Mutations in a nanobody modelled against a Finegoldia glutaredoxin

Target, glutaredoxin from Finegoldia: MFEINVYTTNDDPLYDKTIKCIKDVLGEEDFNTYVRVLNIAKNEVSKEFLLENKINCVPVVRCNNYLVVGYDPEKIEKYINKGFDEYMQSKK

Starting nanobody: QVQLQESGGGLVQAGGSLRLSCAVSGSSLIVYEMGWYRQAPGKQREFVASIRRFGSTKYRDSVKGRFTISRDNAKNTVYLQMNSLKPEDTAVYYCNAKLKENYGSRTYIDYWGQGTQVTVSS

Structure prediction before any mutation:
Amino acid sequence: MFEINVYTTNDDPLYDKTIKCIKDVLGEEDFNTYVRVLNIAKNEVSKEFLLENKINCVPVVRCNNYLVVGYDPEKIEKYINKGFDEYMQSKK
Amino acid sequence: QVQLQESGGGLVQAGGSLRLSCAVSGSSLIVYEMGWYRQAPGKQREFVASIRRFGSTKYRDSVKGRFTISRDNAKNTVYLQMNSLKPEDTAVYYCNAKLKENYGSRTYIDYWGQGTQVTVSS
Repeated sequence: MFEINVYTTNDDPLYDKTIKCIKDVLGEEDFNTYVRVLNIAKNEVSKEFLLENKINCVPVVRCNNYLVVGYDPEKIEKYINKGFDEYMQSKK
Repeated sequence: QVQLQESGGGLVQAGGSLRLSCAVSGSSLIVYEMGWYRQAPGKQREFVASIRRFGSTKYRDSVKGRFTISRDNAKNTVYLQMNSLKPEDTAVYYCNAKLKENYGSRTYIDYWGQGTQVTVSS
């Protein structure tokens, strides 16, 4: 299953621009299909994932094994596309 | 080099259906935003439909609900299913592939097919 996880908090000042960046890459309909927003203050599993990866800040955009820590629109676009390539190849 | 070959055009009565195909060679179609454009005699080429690599679609308002763009990644082929055809749909239909030059860029490289004629009679 292809999905994109956005790790955030209630006070993430970069959240809105991160979401906008992902929507610019995917379009609104595909965003609704693939993107899951995870508030680490409310989701213990998501918080544990970041701790296990030694990540101490948000936002984090995850696609497959790719992680973008902080706001990096070039990497966000790159890794969404790379993750989708891998997903489509695995369905063969 | 990427090449696009359209097929499936022809003559059809109003109200009828056609399915256009666009075979992509030289590259995997999944890297592109694929689309269909059309041009009637004496008019400018106009957008008909597109499909993003991630699956979402866009349509010209006048064809929405009648036309469906789809793709088959295993056959490296994009389709345009055209239902409830009208005489005003008569045109040469072109397949288009758009590729961003690099991620983060606002510029695209466009590739075009040779076109396939669709003629809808009254």

The site is a largely helical, acidic surface of the target, where Asp24, Glu29, Asp30, Glu74, Glu77 and Asp85 flank the nonpolar Val25, Leu26, Ile80 and Phe84. The nanobody starts with CDR2 against this nonpolar patch and CDR3 near target Glu77. Residues are numbered sequentially along each chain, without an antibody scheme. All structures and mutational effects come from computational prediction, and none is measured. Each design mutates the template, the best nanobody so far, and is compared with it.

The complex between the target and the Y103F+G104S variant is predicted to be weaker than the starting one. In CDR3, Tyr103 lies against target Lys78 and Asn81, and the Gly104 backbone hydrogen-bonds to target Glu77. The variant has no reliable placement, so neither the lost hydroxyl nor the added side chain can be singled out.

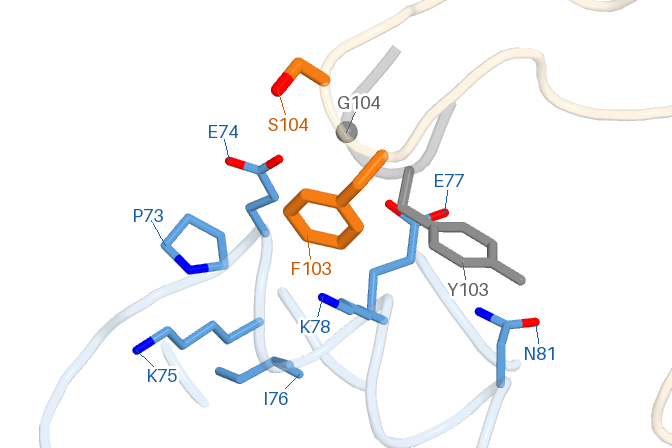
Y103F+G104S, overlaid on the template's pose near target Glu77, Lys78 and Asn81, with old side chains gray, new ones orange and target residues blue. The close-ups each come from a single predicted structure, whose polar contacts are dashed; the text follows the consensus of the predictions, so the two can differ.

For S28T+T57R, the prediction is that binding rises sharply. Position 28 in CDR1 makes no persistent contact with either side chain, and position 57 in CDR2 only grazes target Glu29 before and after. Elsewhere, binder Tyr32 gains hydrogen bonds to target Glu77 and Asn81, Ile30 moves from target Met88 to Asn81, and Tyr103 leaves Asn81. The benefit may therefore come indirectly from a reseating of the loops. Both mutations enter the template.

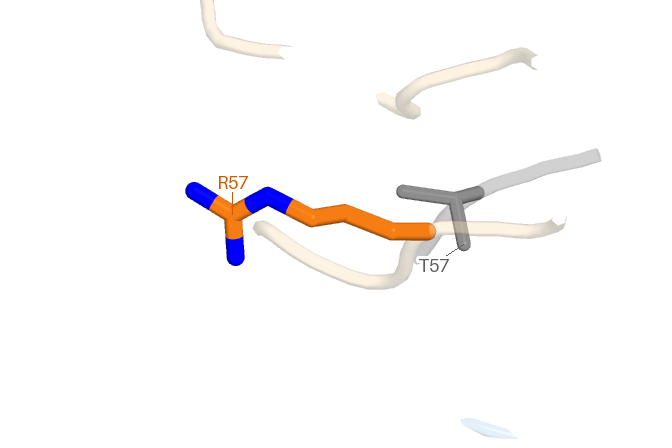
T57R, with no target residue close enough to be drawn.

As a result of Y32K+R52E, predicted affinity falls steeply. Lys32 gives up the tyrosine's packing and hydrogen bonds with target Glu77 and Asn81, bonding instead to the Val25 backbone. Arg52 donates hydrogen bonds to the backbone of target Val25 and Leu26, whereas Glu52 cannot and merely brushes Asp30. An added carboxylate probably also suits this acidic surface poorly.

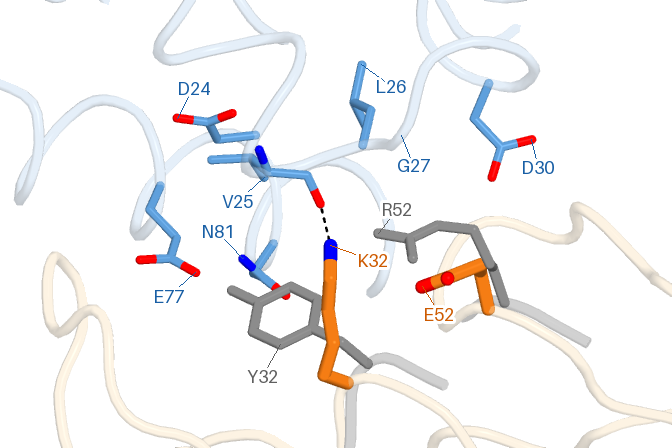
Y32K+R52E, with target Val25, Leu26, Asp30, Glu77 and Asn81.

With L29S+R106T present, the nanobody's hold on the target is expected to tighten. Neither Leu29 nor Ser29 in CDR1 engages the target consistently. In CDR3, Arg106 skims target Lys20 and Asp24, and Thr106 only Asp24. Removing a positive charge near Lys20 might help, but the contacts offer no clear explanation. The pair joins S28T+T57R in the template.

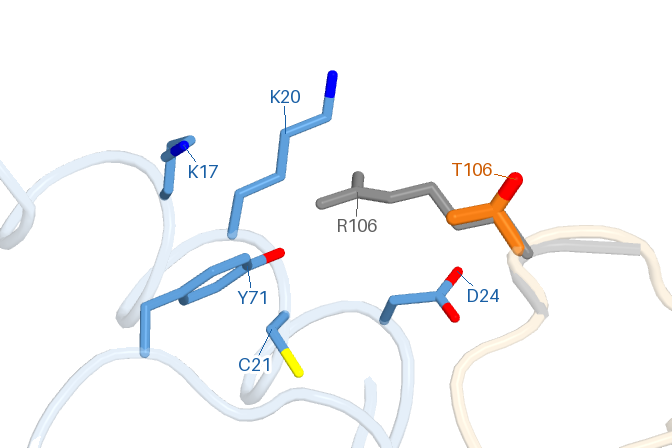
R106T, near target Lys20 and Asp24.

S56D+Y103Q, compared with the template, is predicted to reduce affinity greatly. Binder Ser56 rests on target Glu29 and hydrogen-bonds to Asp30 through both backbone and side chain, while Tyr103 now lies across target Glu74, Glu77 and Lys78. The variant cannot be placed with confidence. Aspartate would plausibly repel the neighboring carboxylates, and glutamine lacks the ring's broad face.

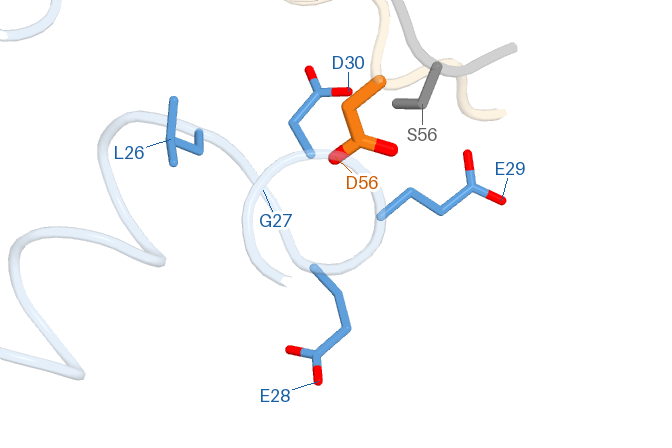
S56D, near target Glu29 and Asp30.

As far as modelled binding goes, G55S+Y108I is strongly detrimental. Gly55 in CDR2 sits at the edge of target Asp30, and serine adds only glancing contact with Tyr34 and Phe84. In CDR3, Ile108 loses the tyrosine's hydrogen bond to the target Asp24 backbone. The salt bridge from binder Lys100 to Asp24 also goes, as does the packing of binder Arg53 on Phe84. Crowding at 55, the missing hydroxyl at 108, or both could be responsible.

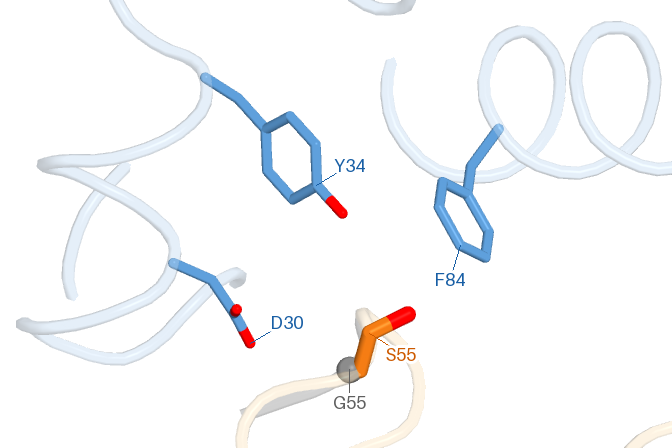
G55S, with target Asp30, Tyr34 and Phe84.

The R57Q+T106S variant is predicted to bind about as tightly as the template, which is retained. Old and new side chains alike are peripheral, position 57 to target Glu29 and position 106 to Asp24. The salt bridge between binder Lys100 and Asp24 disappears at no evident cost, which suggests that it is dispensable.

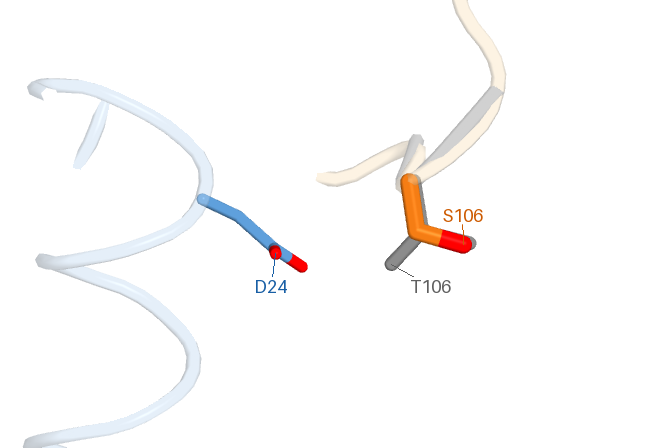
T106S, beside target Asp24.

For S29G+R57T, computed binding is essentially flat, and the template stays. Position 29 remains without a lasting contact, and the restored Thr57 grazes target Glu29 as arginine does. Binder Arg53 no longer packs on target Phe84, apparently with little consequence. Arginine at 57 thus seems unnecessary in this background, although it arrived with a large predicted gain.

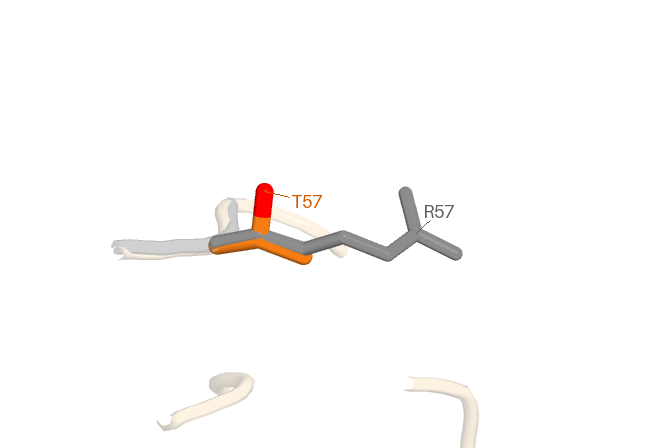
R57T, with no target residue within drawing range.

With F54L+S105D, predicted affinity decreases markedly. Phe54 in CDR2 covers target Val25, Leu26, Asp30, Ile80 and Phe84, and its backbone hydrogen-bonds to Tyr34. Leucine stays in the patch but loses Val25, Ile80 and that bond, suggesting a poorer fit. In CDR3, Asp105 makes the same faint contacts as serine while bringing a negative charge near target Asp24 and Glu77, which may add to the loss.

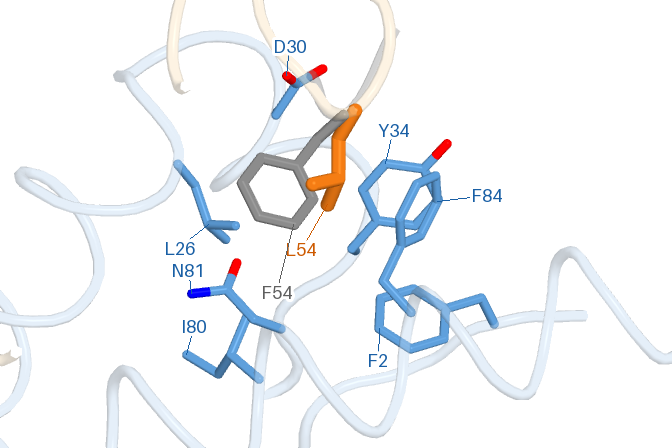
F54L, among target Leu26, Asp30, Tyr34, Ile80 and Phe84.

Provided Y103H+T106I is present, the modelled hold on the target loosens. The smaller His103 keeps the tyrosine's packing on target Glu74 but not on Glu77 or Lys78. Ile106 presses more closely on target Asp24 than threonine does, though a nonpolar group against a carboxylate probably offers little in return.

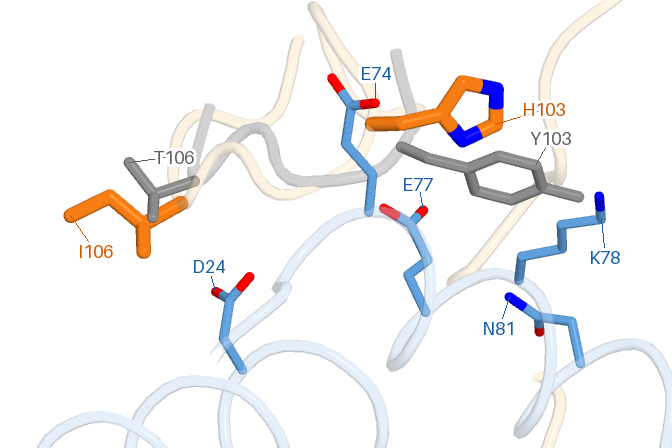
Y103H+T106I, with target Asp24, Glu74, Glu77 and Lys78.

F54S+Y108N is predicted to leave affinity far below the template's. No dependable pose emerges, so the new contacts are unknown. Serine is too small and polar to replace Phe54 on the nonpolar patch, and Asn108 may be too short to reach the target Asp24 backbone as tyrosine does.

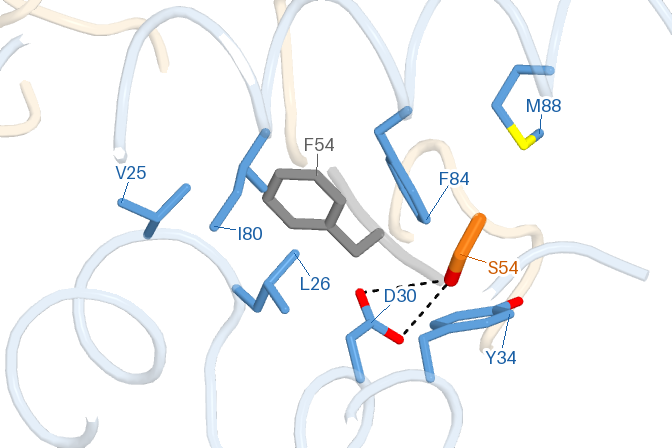
F54S, with target Val25, Leu26, Ile80 and Phe84.

In terms of predicted binding, F54Y+Y103W is highly unfavorable. Tyr54 keeps most of the phenylalanine's contacts and adds a hydrogen bond to target Asn81, but loses Ile80, while binder Tyr32 stops packing on Asn81. Trp103 covers the same target residues as tyrosine. Such modest changes do not readily account for the size of the loss, although a hydroxyl may be hard to accommodate in the nonpolar patch.

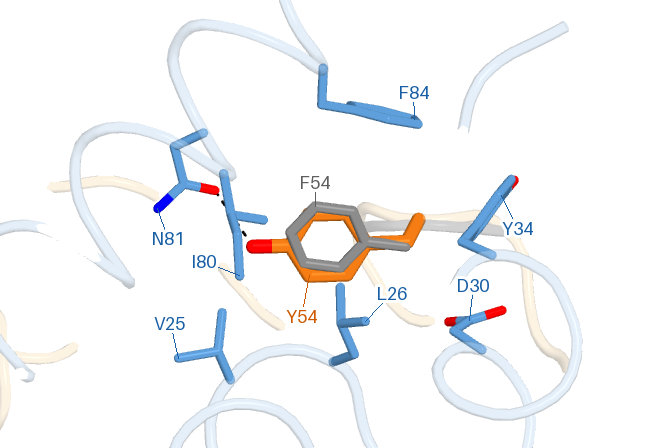
F54Y, with target Val25, Leu26, Ile80, Asn81 and Phe84.

The complex with the Y32N+F54L variant is computed to be less tight than the template's. Asn32 only skims target Val25 and Glu77, forfeiting the tyrosine's hydrogen bonds to Glu77 and Asn81. Leu54 reaches target Ile80 here but again lacks Val25 and the backbone bond to Tyr34. The loss is smaller than with F54L+S105D, so the partner mutation evidently matters.

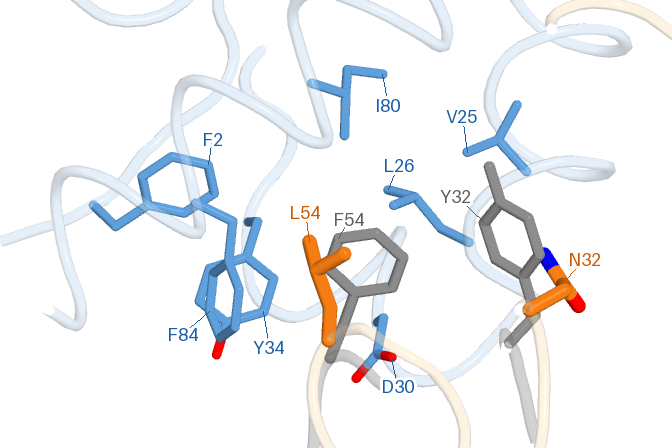
Y32N+F54L, with target Val25, Leu26, Tyr34, Ile80 and Phe84.

For Y32G+F54I, predicted binding is sharply down. Gly32 has no side chain to span target Glu77 and Asn81 and makes no stable contact. The β-branched Ile54 packs on target Leu26, Tyr34 and Phe84 but misses Val25, Asp30 and Ile80. As in the preceding design, binder Ile30 leaves Asn81 and Arg53 loses a hydrogen bond to it, so the disturbance appears to spread to neighboring residues.

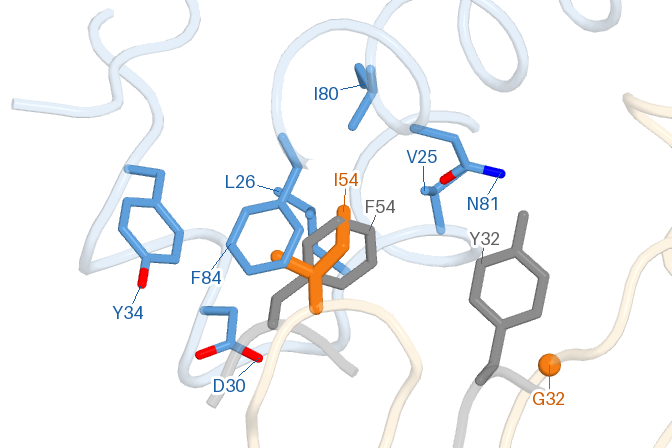
Y32G+F54I, with target Val25, Leu26, Ile80, Asn81 and Phe84.

As a result of R53Y+G55N, affinity is expected to drop substantially. Arg53 in CDR2 hydrogen-bonds to the side chain and backbone of target Asn81, lies on Phe84 and forms a salt bridge with Asp85. Tyrosine cannot supply that charge, and asparagine may crowd the space Gly55 leaves beside target Asp30. Both ideas are tentative because the model finds no convincing pose.

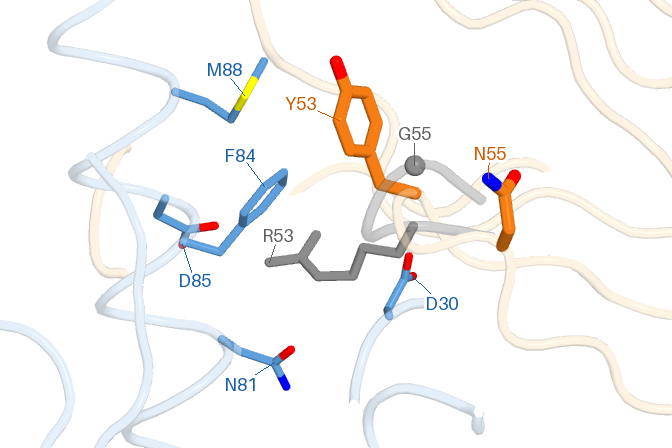
R53Y+G55N, with target Asp30, Asn81, Phe84 and Asp85.

With Y32K+Y103F, the predicted hold becomes much looser. Lys32 again abandons target Glu77 and Asn81, this time for the Asp24 backbone, so a complementary charge seems no substitute for the tyrosine. Phe103 keeps the ring yet loses its packing on target Glu74, Glu77 and Lys78. Binder Arg52 also loses its bond to the target Val25 backbone.

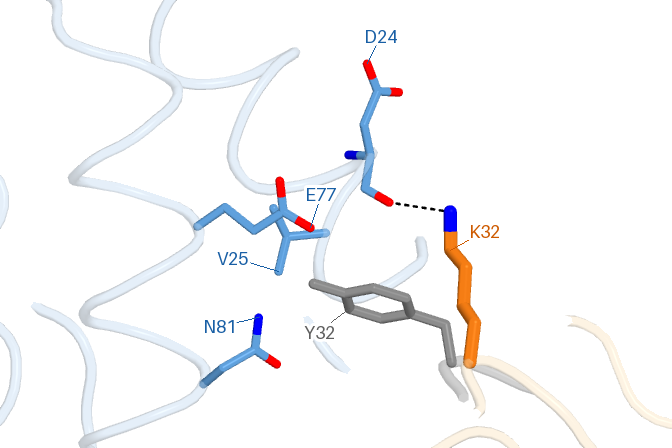
Y32K, with target Asp24, Val25, Glu77 and Asn81.

G55L+G104D, relative to the template, is predicted to lower affinity severely, and its position on the target is unresolved. Both glycines lie near acidic target residues, Gly55 beside Asp30 and Gly104 bonded through its backbone to Glu77. Side chains here may crowd the interface or alter the loop turns, and Asp104 would put like charges together.

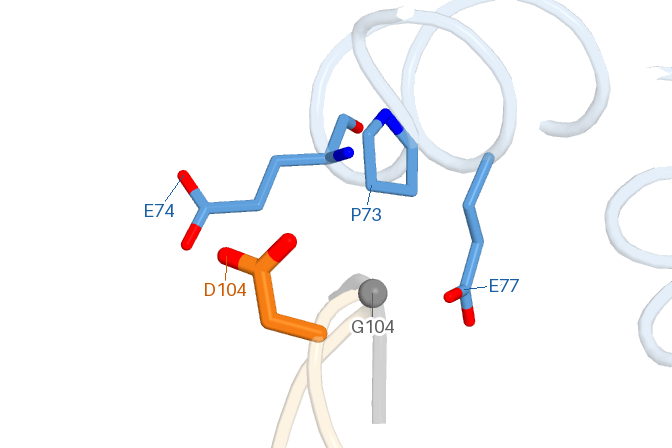
G104D, overlaid on the template's pose near target Pro73, Glu74 and Glu77.

The best design overall carries S28T+L29S+T57R+R106T. It is predicted to bind far better than the starting nanobody, with moderate confidence in the modelled interface.

Final nanobody: QVQLQESGGGLVQAGGSLRLSCAVSGSTSIVYEMGWYRQAPGKQREFVASIRRFGSRKYRDSVKGRFTISRDNAKNTVYLQMNSLKPEDTAVYYCNAKLKENYGSTTYIDYWGQGTQVTVSS

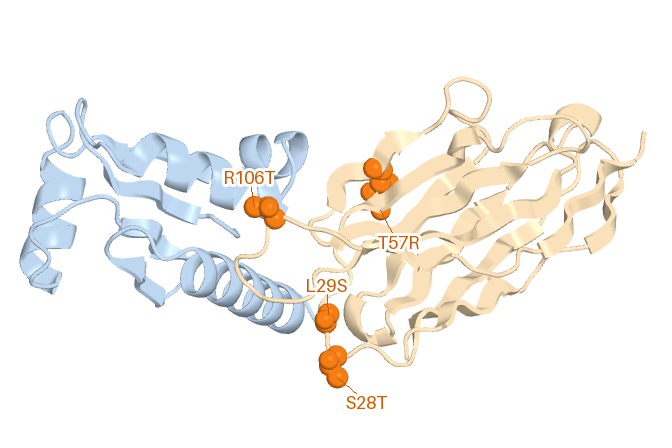
The whole final complex, with the target pale blue, the nanobody pale orange and side chains that differ from the start as orange spheres.

Because every design changes a pair of residues, preferences at single positions remain inferences. The predictions favor phenylalanine at binder position 54 to fill the target's nonpolar patch, tyrosine at 32 to bridge target Glu77 and Asn81, and tyrosine at 103 to lie across Glu74, Glu77 and Lys78. Around these rings they favor hydrogen-bond donors: Arg52 for the target backbone at Val25 and Leu26, Arg53 for Asn81 and Asp85, the small Ser56 for Asp30, and Tyr108 for the Asp24 backbone. Binder Lys100, never mutated, pairs with target Glu77.

The predictions also favor keeping glycine at binder positions 55 and 104, and disfavor replacing the interface rings, even with other aromatics, or adding carboxylates at 52, 56, 104 or 105 opposite the acidic surface. The predicted gains come from the periphery, at 28, 29, 57 and 106, and the last three of these tolerate several small or polar side chains while the central contacts are preserved.